Nanobody variants against a Planctomycetota sigma 54 modulation protein

The target is the sigma 54 modulation protein / S30EA ribosomal protein from Planctomycetota: MAISVHARGIRMTESLKSWVETKLESAVSRLGHRGQSVRVLLFDENGPNRGGEDKACRVVVRMARNETLVVEDKDVHIHALVDRVCDRIALAIDRRAERRRAHR

The starting nanobody, numbered sequentially along the chain like the target, is: QVQLVESGGGLVQPRGSLRLSCAASGFIEDIFGVSWYRQAPGKEREMVSTIRIASDSTNYSDSVKGRFTISRDNAKNTVYLHMNSLKPEDTAVYYCNAYGFDDDPWGQGTQVTVSS

Co-folded model of the target and the binder:
């Protein structure tokens, strides 16, 4: 599964990029072979701002059968933002799996 | 890739109205915002309005605030610019621009002419 991380208006260090990739790999791990790609954008909605209050994260997960999951959130803190987005992705994946079992 | 096509331009009298459309196709999930820009002959391109796809948050330049409204139709993957109370200074080529992960593609533009 290919994971790509992009930034607009946020400084992307190699350590931040690697950390984000690791968090996303864990969050989507339950997809197994059903996962095709994960695209992550980190951006600052209000441009350069010392407080960083409008940092945002959008993730697009493409899966088998042309299924797409999109999660977006914002926070003042980039690591908390990414953690929360990853939690929401993992939960959304679990809910989709539960719905498939419930429709037997 | 994402492709954008504008339509709805034309010739209109002062105080008239037009609705411009920006239809998106391709990998539309990669877009998180769409903007309308305009460029009059001999002038720099300027932002008119923008909309965030996920939140429907909107922004307007001061020159159009109160007269123009940006909206979207998710079912048609189309963003609209509703232009009211048109003035001769609104005469320009109007472009839509998408932004997201990759290239920020532009449409080909649609001419709006407000007669004097």
């Amino acid at each position: 599964m290919a994971i790509s991380v992009h930034a607009r208006g946020i400084r992307m260090t190699e350590s931040l990029k690697s950390w984000v990739e690791t968090k996303l790999e864990s969050a989507v791990s339950r997809l197994g072979h059903r996962g095709q790609s994960v695209r992550v954008l980190l951006f600052d909605e209000n441009g350069p701002n010392r407080g960083g209050e409008d940092k945002a994260c959008r993730v697009v997960v493409r899966m088998a059968r042309n299924e797409t999951l999109v999660v977006e959130d914002k926070d003042v803190h980039i690591h908390a933002l990414v953690d929360r987005v990853c939690d929401r992705i993992a939960l959304a994946i679990d809910r989709r799996a539960e719905r498939r079992r419930a429709h037997r | 890739q994402v492709q954008l096509v504008e339509s709805g331009g034309g010739l209109v009298q002062p105080r008239g109205s037009l609705r411009l459309s920006c239809a998106a196709s391709g990998f539309i999930e990669d877009i998180f915002g769409v903007s309308w820009y305009r460029q009059a002959p001999g002038k720099e391109r300027e932002m008119v309005s923008t909309i965030r796809i996920a939140s429907d948050s909107t922004n307007y330049s001061d020159s159009v605030k109160g007269r123009f409204t940006i909206s979207r139709d998710n079912a048609k993957n189309t963003v609209y610019l509703h232009m009211n109370s048109l003035k001769p200074e609104d005469t320009a080529v109007y472009y839509c621009n998408a932004y997201g992960f990759d290239d920020d593609p532009w449409g080909q533009g649609t001419q709006v002419t407000v007669s004097s």

All complexes here are computer models, and every binding outcome is a prediction drawn from them, not a measurement.

F32->V, in the binder's CDR1, ranks far better than the start and becomes the working design. With F32 the model cannot place the nanobody reliably, whereas V32 settles against target F43 and R58. The smaller, branched side chain may fit a space on the target's strands that is too tight for a ring.

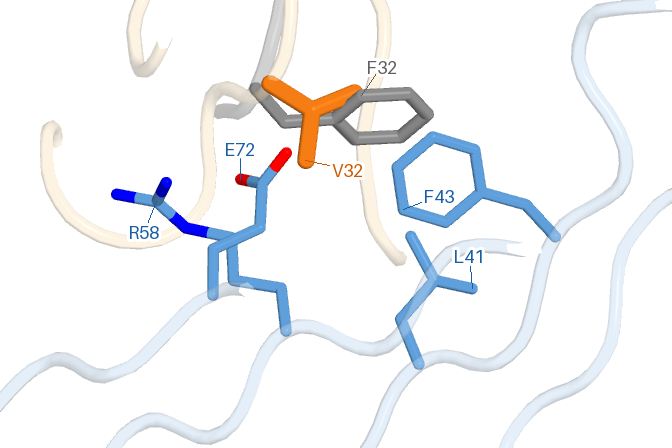
F32->V near target L41, F43, R58 and E72, with the old side chain gray, the new one orange and target residues blue. Dashes in these pictures mark polar contacts in a single prediction; the description keeps to bonds found in a majority of the models.

G100->F with D102->S, both in CDR3, underperforms in silico and is dropped. Binder F100 keeps glycine's backbone hydrogen bond to target R8. S102, however, only grazes target H6, where D102 forms a salt bridge with target R39, and binder F101 slips off target V60. The missing charge pair is a plausible cause, though the two changes are not separated.

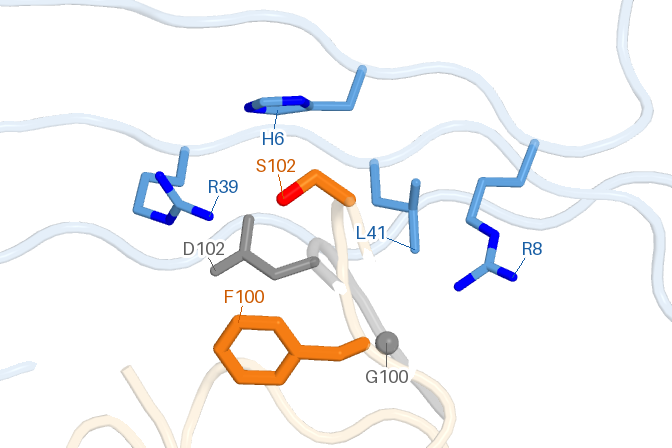
G100->F and D102->S with target H6, R8, R39 and L41.

D30->E in CDR1 with G100->R in CDR3 ranks better, and both are carried forward. Binder E30 keeps the salt bridges to target R39 and R62, and its longer chain also lies against R39. R100 retains the backbone bond to target R8. The added contact may help, although binder E29 loses its salt bridge to target R62 and binder F101 leaves target H6 and V60.

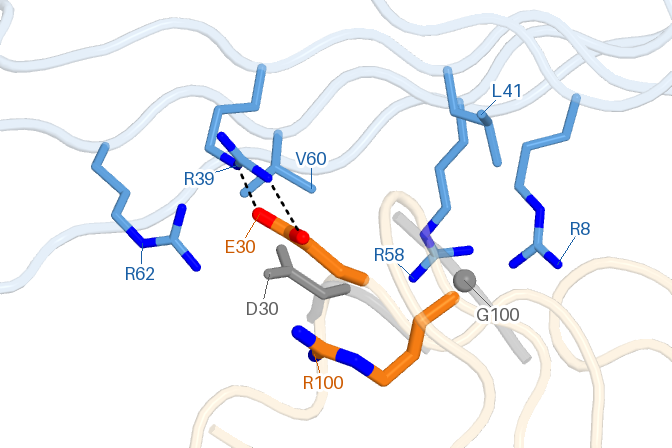
D30->E and G100->R with target R8, R39, R58 and R62.

D104->Y in CDR3 is predicted to be harmful and is not kept. The binder's salt bridge to target R8 gives way to a hydrogen bond and packing from the tyrosine. Elsewhere, binder E29 regains target R62 but loses T68, and binder F101 adds a backbone bond to target R8. Apparently these gains do not make up for an acid beside that arginine.

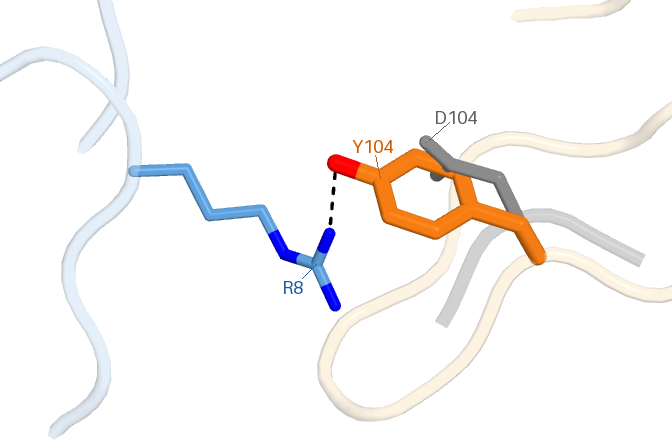
D104->Y beside target R8.

Combining E30->W and V32->Q in CDR1 with R52->K in CDR2 ranks far worse, and the working design stands. No dependable complex emerges. The variant removes the acid that pairs with target R39 and R62, makes the valine beside target F43 polar, and replaces the arginine bridging target E45 and E72. Any of these could be responsible.

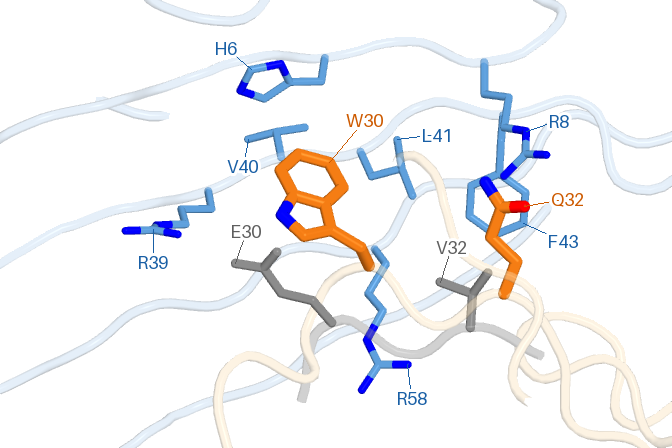
E30->W and V32->Q with target R39, L41, F43 and R58.

I28->V in CDR1, with Y99->F and R100->T in CDR3, outperforms the working design in silico and replaces it. Binder position 28 makes no lasting target contact either way, F99 rests on target R8 and F43 as tyrosine does, and T100 keeps the backbone bond to R8. Binder E29 recovers its salt bridge to target R62, while binder V32 leaves target R58. Shedding a positive charge near R8 may help, but the contacts single out no cause.

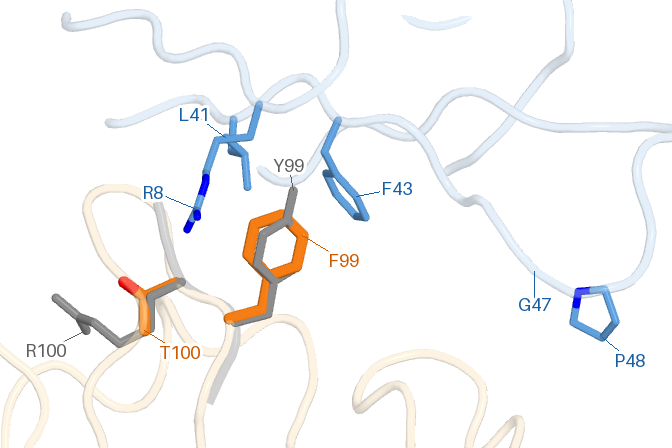
Y99->F and R100->T with target R8, L41 and F43.

R52->G with F99->Y ranks worse, so neither is adopted. Binder R52 lies against target F43 and pairs with target E45 and E72, whereas glycine merely brushes E45. Binder Y99 holds target R8 but not F43. New contacts from binder V32 to target L41 and R58, and a backbone bond from binder S55 to target E45, seem too little to compensate.

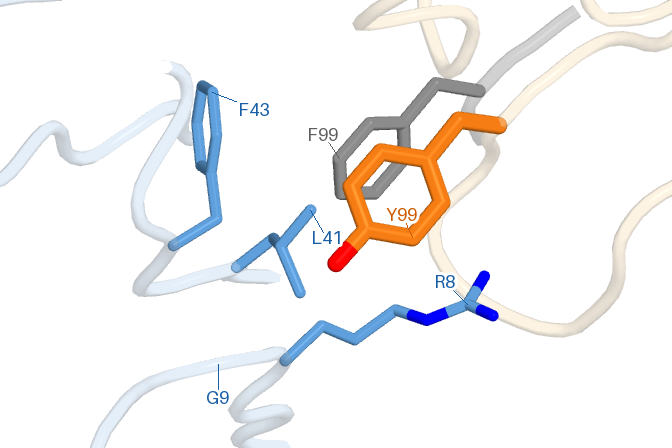
F99->Y with target R8, L41 and F43.

D103->E in CDR3 is predicted to be harmless but brings no gain, so D103 stays. Its backbone hydrogen bond to target R8 fades to a glancing contact with E103, suggesting that this bond contributes little.

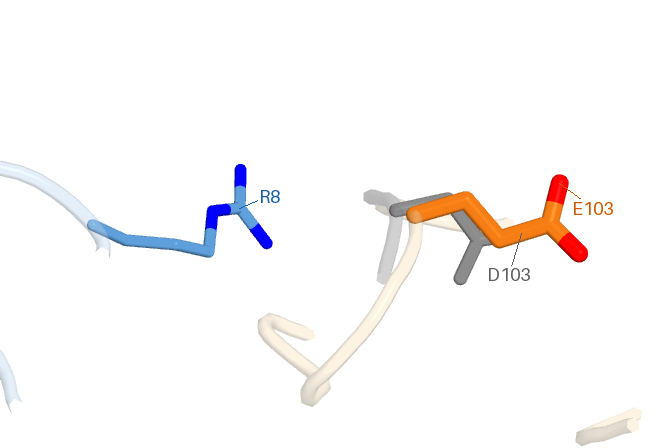
D103->E beside target R8.

The variant with D56->G and S57->G in CDR2, plus D103->G, ranks about level and is set aside. Binder positions 56 and 57 have no persistent hold on the target before or after, and G103 still bonds to target R8 through its backbone. All three side chains appear dispensable.

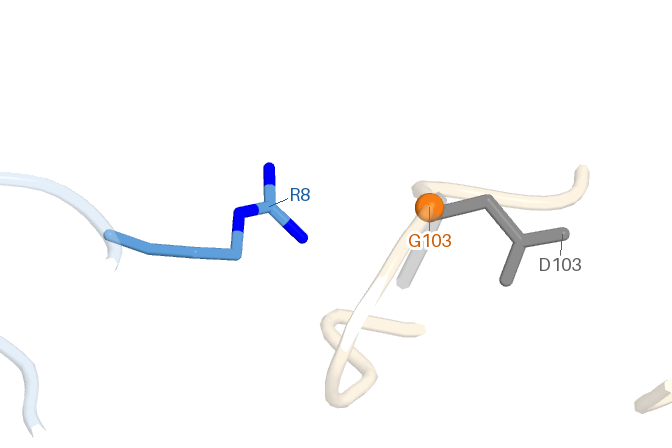
D103->G next to target R8.

F101->W in CDR3 underperforms badly in silico and is discarded. Binder F101 nestles among target R39, V40, L41 and R58, but with tryptophan the model finds no convincing placement for the nanobody. The larger ring system probably does not fit this patch.

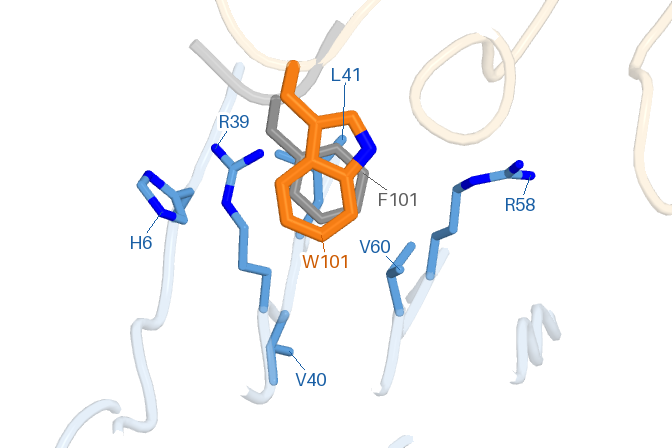
F101->W with target R39, V40, L41 and R58.

Together, R52->L, F101->D and D103->Y are predicted to be very harmful, and none is kept. The binding mode becomes uncertain. Leucine cannot pair with target E45 and E72, and aspartate offers little nonpolar surface to target V40 and L41, despite the arginines nearby. Tyrosine's share of the loss is unknown.

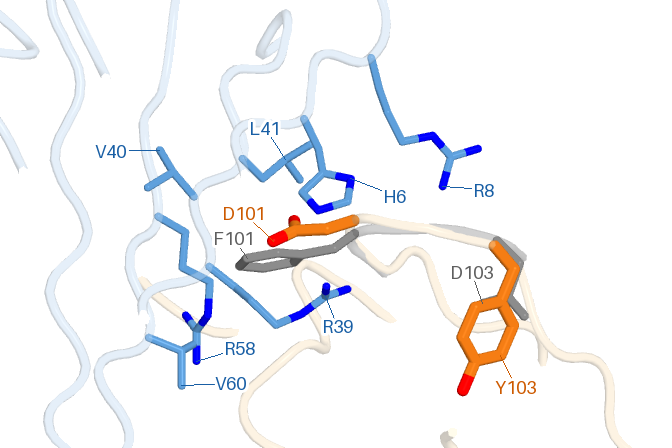
F101->D and D103->Y, overlaid on the earlier design's pose, with target R8, R39, L41 and R58.

E30->D with F101->M ranks far worse and is rejected. Binder D30 keeps the salt bridges to target R39 and R62 but no longer lies along R39. M101 touches target R39, L41 and R58, trading V40 for V59 and V60, and binder D102 loses its hydrogen bond to target H6. A flexible chain may be a poor substitute for a flat ring, though the shorter acid could also contribute.

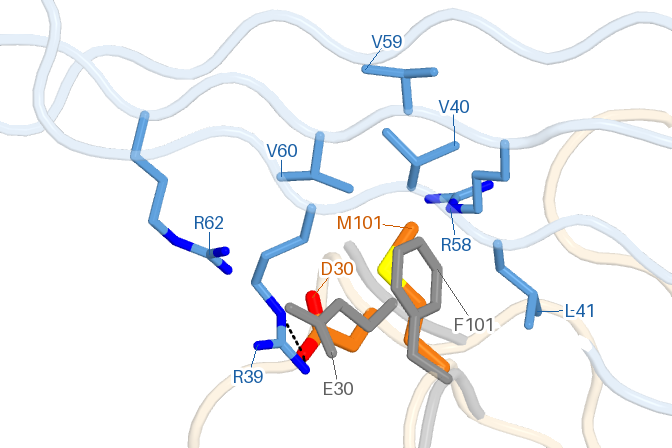
F101->M and E30->D with target R39, L41, R58, V60 and R62.

F27->M in CDR1, with R52->E and F101->L, also underperforms by a wide margin, leaving the working design unchanged. The model yields no trustworthy arrangement. Binder F27 only skims target R62, so the likelier causes are an acid introduced near target E45 and E72 and the loss of the ring at binder position 101.

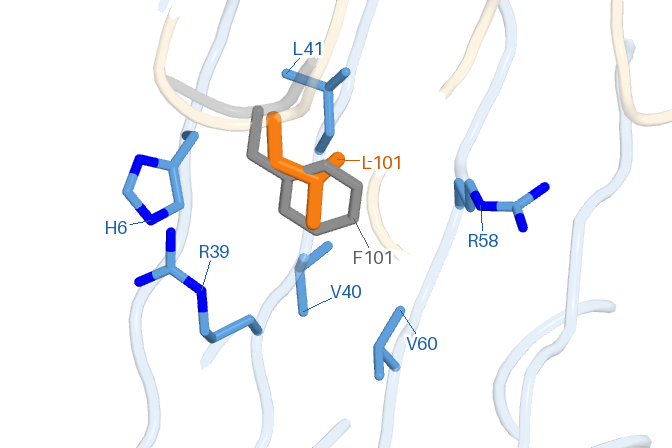
F101->L, overlaid on the earlier design's pose, with target R39, V40, L41 and R58.

A CDR3 variant with F99->Y, F101->H and D103->S ranks far worse and goes no further. Each new residue keeps its predecessor's target partners, and only binder D102's hydrogen bond to target H6 disappears, so the contacts hardly explain the size of the drop. Histidine may be too polar for the patch around target V40 and L41.

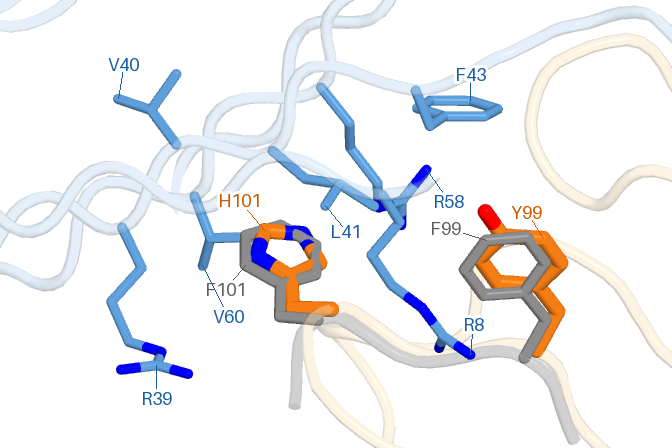
F101->H and F99->Y with target R8, V40, L41 and F43.

E30->D, F99->R and T100->G together are predicted to be harmful and are not retained. Binder D30 pairs with target R39 but not R62. R99 gives up the ring's contacts with target R8 and F43 and puts a positive charge close to R8, which probably repels it. G100 keeps the backbone bond to R8. Binder V32 gains target R58 and binder F101 gains target H6 and V60, without offsetting the loss.

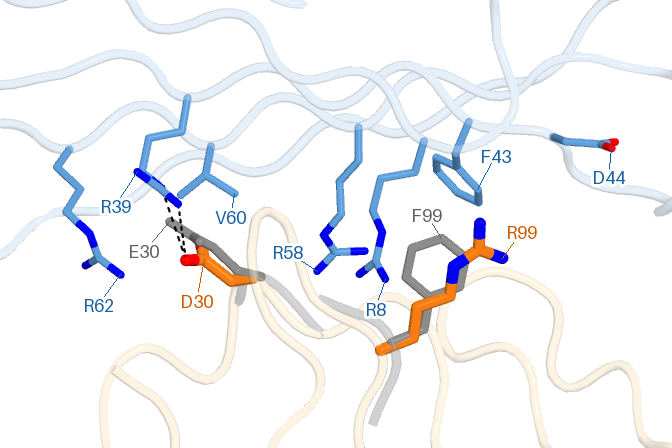
E30->D and F99->R with target R8, R39, F43 and R62.

D103->G alone makes no appreciable difference to the ranking, and the working design is unchanged. Binder G103 preserves the backbone hydrogen bond to target R8, again suggesting that the side chain here matters little.

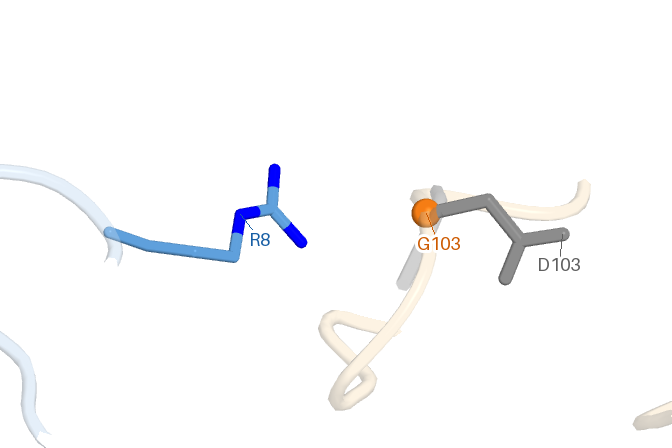
D103->G with target R8.

The best design overall carries I28->V, D30->E, F32->V, Y99->F and G100->T. It ranks far better than the start and has a confidently predicted interface.

Its sequence is: QVQLVESGGGLVQPRGSLRLSCAASGFVEEIVGVSWYRQAPGKEREMVSTIRIASDSTNYSDSVKGRFTISRDNAKNTVYLHMNSLKPEDTAVYYCNAFTFDDDPWGQGTQVTVSS

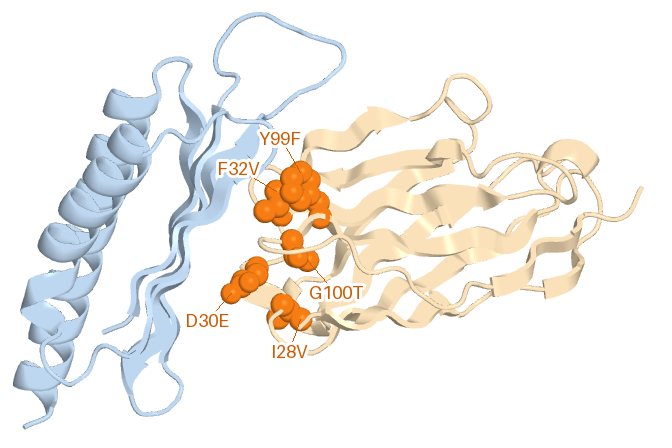
The final complex, with the target pale blue, the binder pale orange and side chains that differ from the start as orange spheres.

The predictions favor a binder that meets this target's arginine-rich strands with acids around a compact hydrophobic center. Binder E29 pairs with target R62, rests on target V60 and V70 and makes a backbone bond to target R58. Binder E30 pairs with target R39 and R62, D102 with target R39, and D104 with target R8. The polarity reverses at binder R52, which bridges target E45 and E72, while binder A54 rests against E72.

At the center, the models prefer a small nonpolar residue at binder position 32, against target F43, and a ring at 99, against target R8 and F43. They favor phenylalanine at 101, over target R39, V40, L41 and R58. Every variant replacing it ranks far worse, although only tryptophan is tried alone. Binder positions 100 and 103 reach target R8 through the backbone and appear more tolerant, as do 56 and 57.

The predictions argue against phenylalanine at binder position 32, tryptophan at 101 and tyrosine in place of D104. With less certainty, because these changes come in combinations, they also discourage removing the acids at 30 and 102, replacing R52, or placing a positive charge at 99.